The target is a BrnT family toxin from Hyphomicrobiales: MEFEWDEVKRQQVIKERGVDFLYAAGIFEGAILTRIDDRADYGEVRKIALGMVEGECFVVVFTERGDVIRLITAWKGGRHDRSEYQKSIAHRAEENEGGGGAFS

The starting binder is an antibody Fv, with its heavy chain (HC) and light chain (LC) each numbered sequentially: VH: QVQLVQSGAEVKKPGASVKVSCKASGYSIAAYPVNWMRQAPGQGLEWMGWIDYLADVITYADKFQGRVTFTLDTSISTAYMELSRLRSDDTAVYYCARLNNFFNADDDEQFIWGQGTLVTVSS VL: DVVMTQSPLSLPVTLGQPASISCRSSQSLYQGYFHTQLHWYLQKPGQSPQLLIYLASNRASGVPDRFSGSGSGTDFTLKISRVEAEDVGVYYCMQTLHRPYTFGQGTKLEIK

Here is the predicted structure of the unmutated complex.
Amino acid sequence: MEFEWDEVKRQQVIKERGVDFLYAAGIFEGAILTRIDDRADYGEVRKIALGMVEGECFVVVFTERGDVIRLITAWKGGRHDRSEYQKSIAHRAEENEGGGGAFS
Amino acid sequence: QVQLVQSGAEVKKPGASVKVSCKASGYSIAAYPVNWMRQAPGQGLEWMGWIDYLADVITYADKFQGRVTFTLDTSISTAYMELSRLRSDDTAVYYCARLNNFFNADDDEQFIWGQGTLVTVSS
Amino acid sequence: DVVMTQSPLSLPVTLGQPASISCRSSQSLYQGYFHTQLHWYLQKPGQSPQLLIYLASNRASGVPDRFSGSGSGTDFTLKISRVEAEDVGVYYCMQTLHRPYTFGQGTKLEIK
């Protein structure tokens, strides 16, 4: 799985939110919750992922370009996001004993 | 400690423009989307649009498309809404707000509204 | 546009009695495992709107526990277990999932 981003945007997100795309991309190595990002007409399909890296919750807006994941923006999830992730993973385990990966 | 402070009331003539400022303190205006709403006297609330600096998104509600412009000056942590070609029915209190973040709940964020800016359009 | 329809629009209530306000959206606000983007505000006379309930059911900081929100999909309810004089004002529901973001018409709560 390969990642890309606009480096200027990465630095802006670090400055404004204290979140590094390089670190937040780690959520894609585990279970994530995803949906289509339909908040605007972006001219492309954007998705939103909620996941964990080393006990920290992150929300990542991304698009898929072939086999490459392009990160657009990211922020640290709040306690409601963490709670929702934990509930959703527990629910997934009860319904799908072999399951892992993204829901949608 | 976290707050949005708006510029003062304005009186304008029809056909003029108004620019309302919204300064964030306690956080960077660029970190979260800024929403703009208005409320005409005795009426309900109406969303005008929003700007999300870090997502490169500006959305104007259709009713205001072509007359409203949202900008940010990140160096002074301030957002602006400019409404042009004013009419008497643009008389309203205008609010900036940080609403929920998109699909995460920011527990410490609390939804924050500016105090409102009365814009009166009269001849 | 998503139309948010509140009921009732006028709500006279005796002090100490319960109150209930309904908000219905013309499109579902269901997001599966993501948060429901439905919020409740109170606008007291002469003031800016203040948040009561966010994400359908969470009380905002400083809001008394006599306020509660519930619902999902298209049907949402704000309840006040015992109305107090300070609860007078106009209550709005707001959805922030579909653009344009939209408010209900408002419910004016008065003490009779």

All structures and binding outcomes here are computed predictions rather than measurements.

What happens when we change HC alanine 105 to glycine and LC tyrosine 33 to phenylalanine? Computed binding goes up, and this mutant becomes the running best. HC Gly105 makes a backbone hydrogen bond with target Arg79, while the LC ring, now without its hydroxyl, keeps target Leu33 and gains neighbors including Ile48 and Leu50. That greasy patch plausibly prefers phenylalanine, though the two edits share the credit.

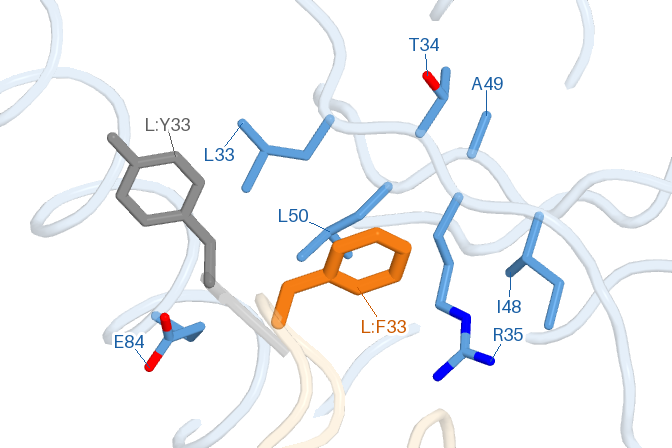
LC tyrosine 33 to phenylalanine, old side chain gray and new orange, with target residues including Leu33, Ile48 and Leu50 in blue. Each close-up shows one of several predicted models, with close polar atoms joined by dashes; the description keeps to bonds found in a majority of the models.

What about HC aspartate 52 to glycine, HC tyrosine 53 to arginine, LC tyrosine 54 to phenylalanine and LC arginine 99 to lysine? Predicted affinity is far lower than for the running best, and no reliable complex emerges. Three of the replaced residues made hydrogen bonds, to target Gln12, His80 and the backbone of Asp38 and Arg39. Disturbing them together may be too costly.

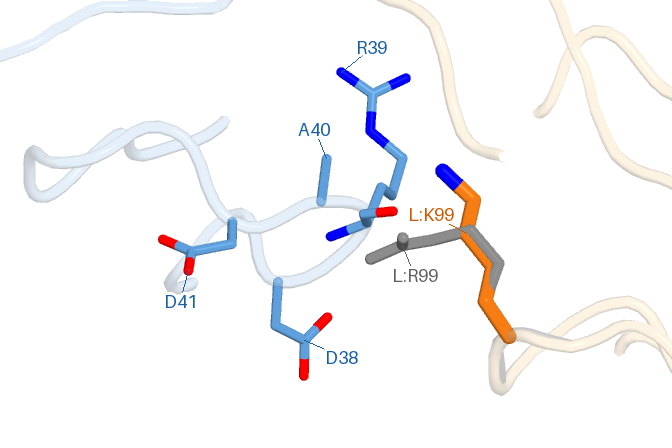
LC arginine 99 to lysine, overlaid on the earlier pose beside target Asp38 through Asp41.

How does HC alanine 31 to arginine fare alongside HC phenylalanine 103 to aspartate? The prediction is about level, so neither is kept. HC Arg31 adds a hydrogen bond to the backbone of target Glu16, while HC Asp103 stays against target Trp75 but gives up Ile48 and Val59. Gain and loss may cancel, or both may be small.

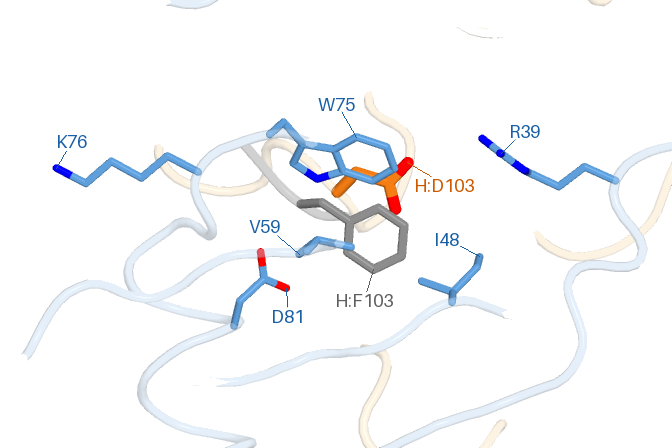
HC phenylalanine 103 to aspartate, near target Ile48, Val59 and Trp75.

What if the HC takes alanine 31 to asparagine, tryptophan 50 to glutamine, asparagine 104 to tyrosine and glycine 105 to aspartate? Computed binding goes down sharply. The model cannot place this mutant with confidence, so the cause is uncertain. HC Trp50 had rested against target Arg79's distant counterpart, Arg39, and larger residues at HC 104 and 105 might crowd the target stretch from Lys76 to Asp81.

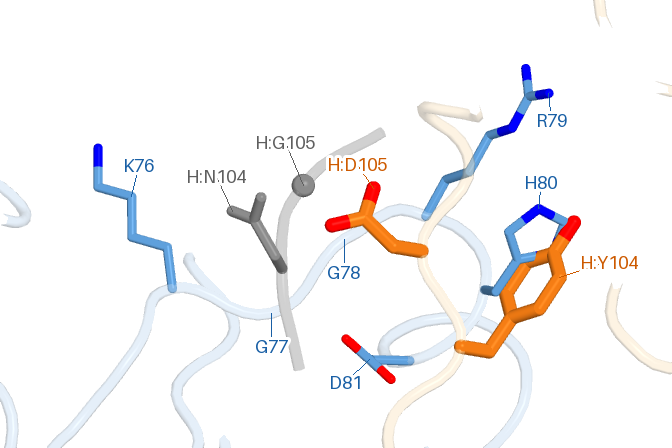
HC asparagine 104 to tyrosine and glycine 105 to aspartate, overlaid on the earlier pose along target Lys76 through Asp81.

Where do the HC edits tyrosine 53 to glutamine, leucine 54 to histidine, asparagine 104 to leucine and aspartate 107 to tryptophan lead? This mutant comes out behind in the prediction. HC His54 preserves much of leucine's packing, but HC Gln53 loses the hydrogen bond to target Gln12, and HC Trp107 cannot replace the salt bridge to target Arg79. Those polar losses may contribute.

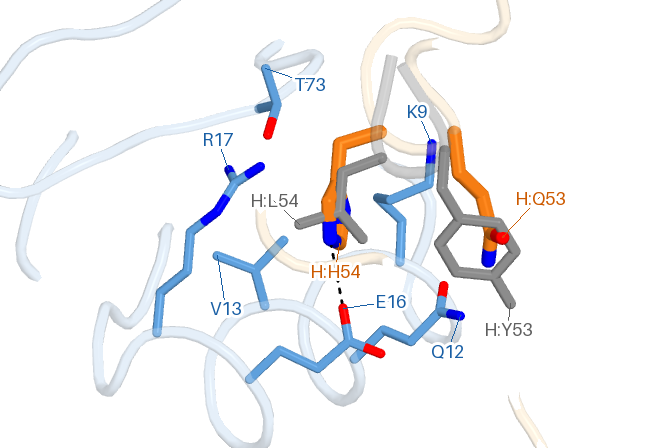
HC leucine 54 to histidine and tyrosine 53 to glutamine, beside target Lys9, Gln12, Val13 and Glu16.

What would you expect from HC phenylalanine 103 to aspartate with LC phenylalanine 34 to glycine? By the model, the mutant is less likely to bind. HC Asp103 finds a salt bridge with target Arg35, but both departing rings lay against target Ile48, and the LC ring also covered Arg35. The new charge pair apparently does not repay that packing.

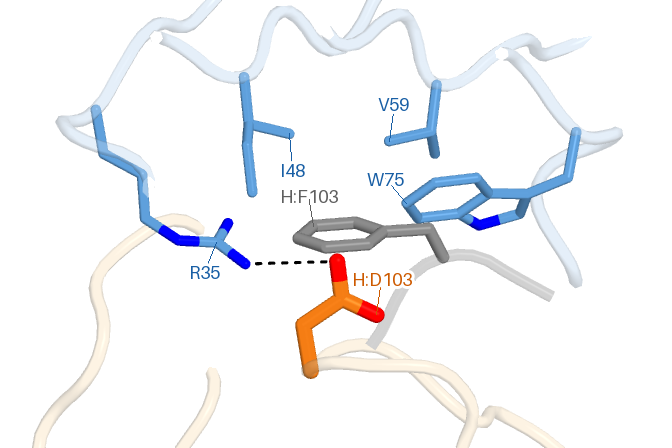
HC phenylalanine 103 to aspartate, with target Arg35, Ile48, Val59 and Trp75.

And HC alanine 31 to tyrosine, HC phenylalanine 103 to histidine, LC phenylalanine 33 to glycine and LC arginine 99 to tyrosine? Predicted affinity is lower. Both tyrosines retain most of their predecessors' contacts, but LC Gly33 has no side chain to cover target Leu33, Ile48 and Leu50, and HC His103 lets go of target Ile48 and Val59. Uncovering this nonpolar surface is a likely cost.

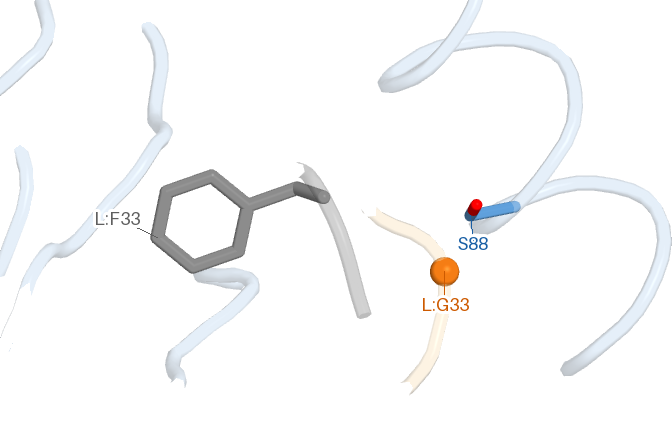
LC phenylalanine 33 to glycine, with target Ser88.

What follows from HC alanine 55 to tryptophan, HC phenylalanine 103 to methionine, LC phenylalanine 33 to glycine and LC phenylalanine 34 to tyrosine? The mutant falls far behind in the prediction, with no dependable pose to inspect. The LC 33 ring is gone again, and tryptophan may not fit where little HC Ala55 made a backbone hydrogen bond with target Arg46.

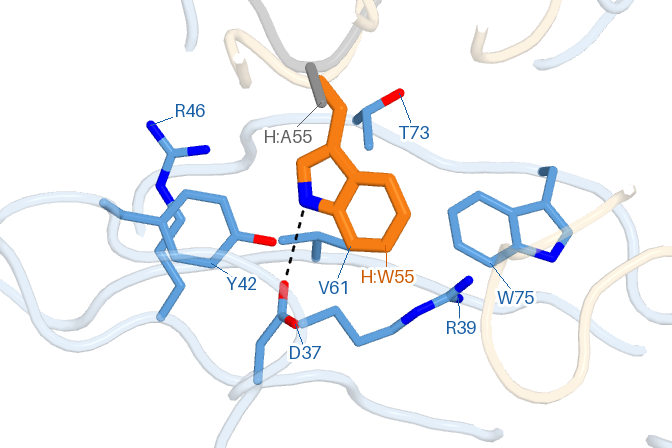
HC alanine 55 to tryptophan, among target Tyr42, Arg46, Thr73 and Trp75.

How about HC alanine 31 to glutamine, HC leucine 54 to aspartate, HC valine 57 to isoleucine and LC glutamine 31 to threonine? Computed binding goes down. HC Asp54 forms salt bridges with target Lys9 and Arg17 but abandons leucine's packing along that helix, and HC Asp56 loses its own bridge to Lys9. LC Thr31 also drops the hydrogen bond to target Arg35. Together these losses seem to outweigh the broader reach of HC Ile57.

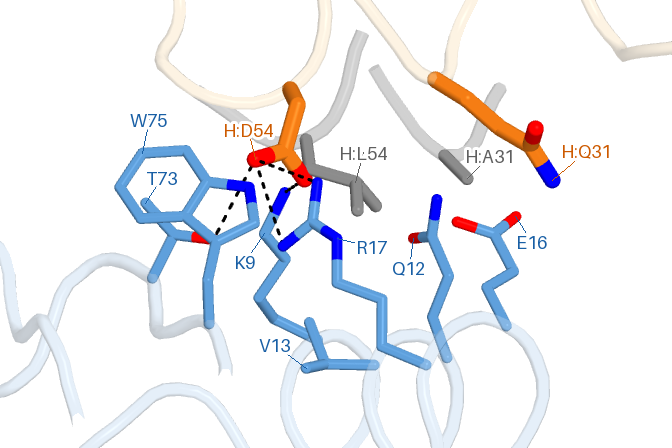
HC leucine 54 to aspartate and alanine 31 to glutamine, beside target Lys9, Val13, Glu16 and Arg17.

What do HC asparagine 101 to aspartate and HC glycine 105 to alanine do? Predicted affinity is essentially unchanged, and the running best stays. HC Asp101 only grazes target Arg39, and HC Ala105 loses the backbone bond to target Arg79. That bond seems dispensable, which suggests that LC Phe33 mattered more in the first mutant.

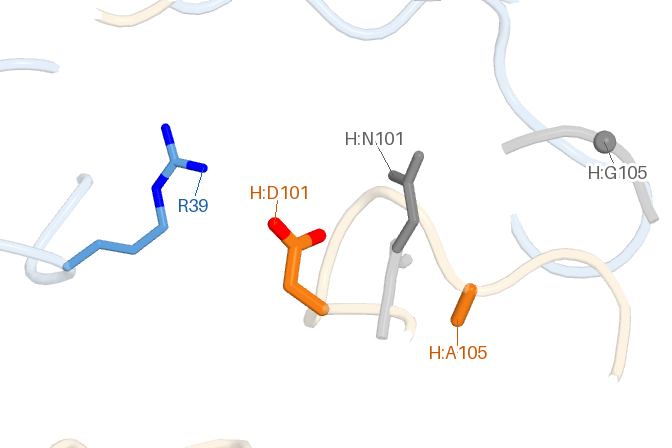
HC glycine 105 to alanine and asparagine 101 to aspartate, with target Arg39.

What if we combine HC phenylalanine 103 to asparagine, HC aspartate 107 to tryptophan, LC phenylalanine 34 to tyrosine and LC leucine 55 to serine? The model makes binding less likely. Two rings leave target Ile48, the salt bridge to target Arg79 disappears, and LC Ser55 scarcely reaches target His80. New contacts, from HC Trp107 to target Trp75 and LC Tyr34 to target Asp81, appear insufficient.

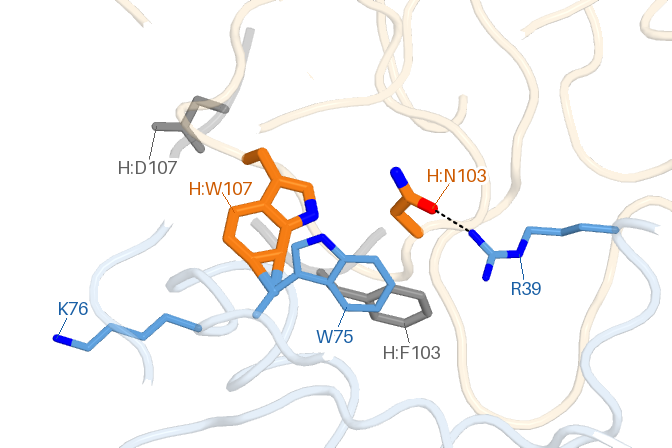
HC phenylalanine 103 to asparagine and aspartate 107 to tryptophan, near target Arg39, Trp75 and Lys76.

How do HC phenylalanine 103 to aspartate, HC asparagine 104 to glycine, LC glutamine 31 to aspartate and LC phenylalanine 34 to glycine fare? They roughly tie the running best in the prediction and are not kept. Packing on target Ile48 is lost, but LC Asp31 makes a backbone hydrogen bond with target Arg35, and LC Arg99 gains a salt bridge with target Asp38. The same two ring replacements came out behind on their own, so LC Asp31, HC Gly104 or both seem to compensate.

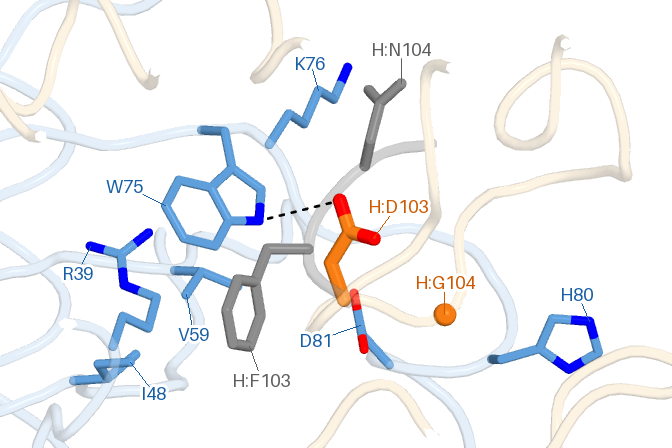
HC phenylalanine 103 to aspartate and asparagine 104 to glycine, near target Ile48, Trp75 and Asp81.

What comes of HC alanine 31 to arginine, HC tyrosine 53 to isoleucine, HC valine 57 to isoleucine and LC asparagine 58 to tyrosine? Predicted affinity is higher, and all four enter the running best. HC Arg31 adds packing against target Arg17, and HC Ile57 reaches target Arg39 and Ala40 as well as Tyr42. LC Tyr58 settles against target His80, while HC Ile53 trades a hydrogen bond to target Gln12 for a backbone one to Lys9. Wider surface contact is a plausible explanation.

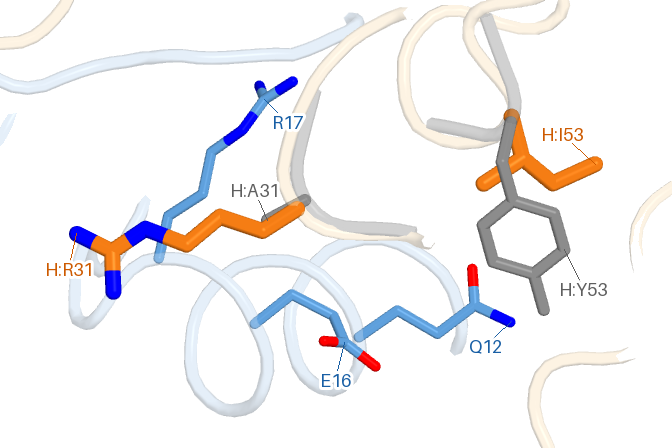
HC alanine 31 to arginine and tyrosine 53 to isoleucine, beside target Gln12, Glu16 and Arg17.

What happens with HC arginine 31 to alanine and HC isoleucine 57 to valine? Computed binding goes down from the new running best. The shorter side chains surrender the added packing on target Arg17, Arg39 and Ala40, and LC Arg99 loses a salt bridge with target Asp41. At least one of the two larger residues therefore helps in the model, but we cannot say which.

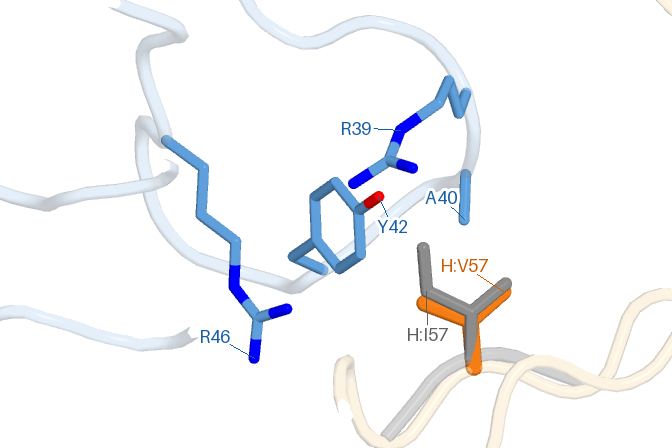
HC isoleucine 57 to valine, with target Arg39, Ala40, Tyr42 and Arg46.

And if the HC takes arginine 31 to alanine, isoleucine 57 to valine, phenylalanine 102 to leucine and glycine 105 to alanine? This mutant also comes out behind in the prediction. The same packing disappears, while HC 102 and 105 have little target contact before or after. The first two edits could account for the result.

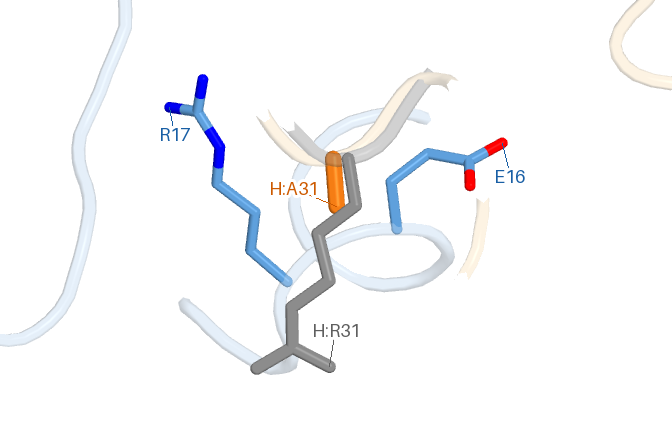
HC arginine 31 to alanine, beside target Glu16 and Arg17.

What about HC phenylalanine 102 to isoleucine, HC phenylalanine 103 to aspartate, HC glutamate 109 to aspartate and LC glutamine 31 to aspartate? Computed binding goes up, making this the running best. Where phenylalanine hardly met the target, HC Ile102 lies against target Arg39 and Trp75 and makes a backbone hydrogen bond with the latter. LC Asp31 turns a hydrogen bond with target Arg35 into a salt bridge. These gains probably outweigh the retreat of HC Asp103 from target Ile48 and Val59, though no edit is isolated. HC Asp109 makes no lasting contact.

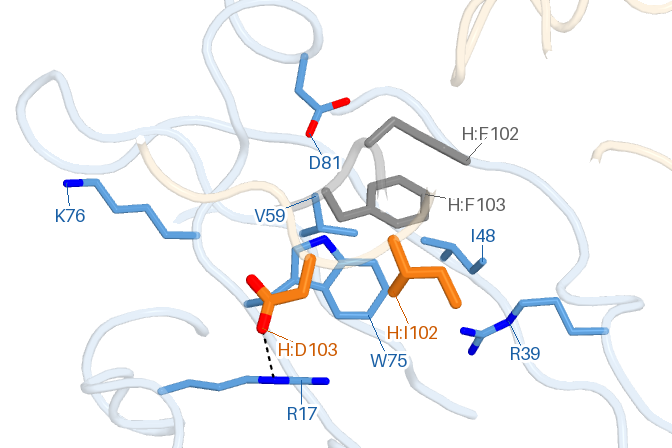
HC phenylalanine 103 to aspartate and phenylalanine 102 to isoleucine, near target Arg39, Ile48, Val59 and Trp75.

That mutant is the overall best, far ahead of the start in the prediction and with a confidently modelled interface. It carries HC Arg31, Ile53, Ile57, Ile102, Asp103, Gly105 and Asp109, plus LC Asp31, Phe33 and Tyr58: VH: QVQLVQSGAEVKKPGASVKVSCKASGYSIARYPVNWMRQAPGQGLEWMGWIDILADIITYADKFQGRVTFTLDTSISTAYMELSRLRSDDTAVYYCARLNNIDNGDDDDQFIWGQGTLVTVSS VL: DVVMTQSPLSLPVTLGQPASISCRSSQSLYDGFFHTQLHWYLQKPGQSPQLLIYLASYRASGVPDRFSGSGSGTDFTLKISRVEAEDVGVYYCMQTLHRPYTFGQGTKLEIK

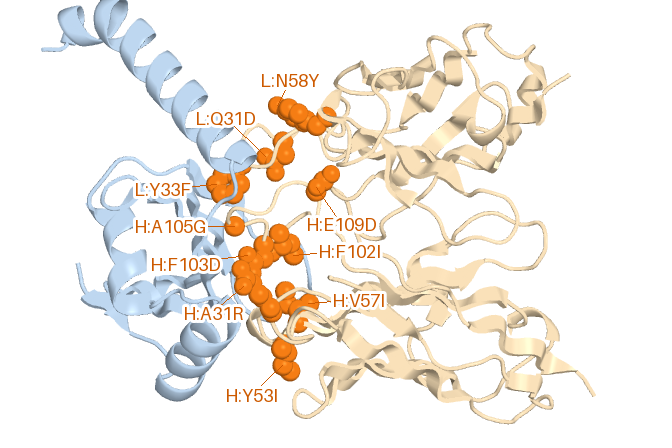
The whole final complex, target pale blue and binder pale orange, with side chains that differ from the start as orange spheres.

So what does this target want? The predictions favor nonpolar packing at several sites: phenylalanines at LC 33 and 34 over the patch around target Ile48, leucine at HC 54 along the helix bearing target Val13, and isoleucines at HC 57 and 102 around target Arg39. Arginine at HC 31 accompanies the best designs, and LC Tyr54, Leu55 and Tyr58 gather against target His80.

They also favor matched charges, with aspartates at LC 31 and HC 52, 56 and 106 facing target Arg35, Arg17, Lys9 and Arg82 respectively, and LC Arg99 facing target Asp41. HC 103 can give up its ring when accompanying edits compensate. The predictions argue against stripping LC 33 to glycine, exchanging the packing at HC 54 for charge and, more tentatively, putting bulky residues at HC 55, 104 or 107.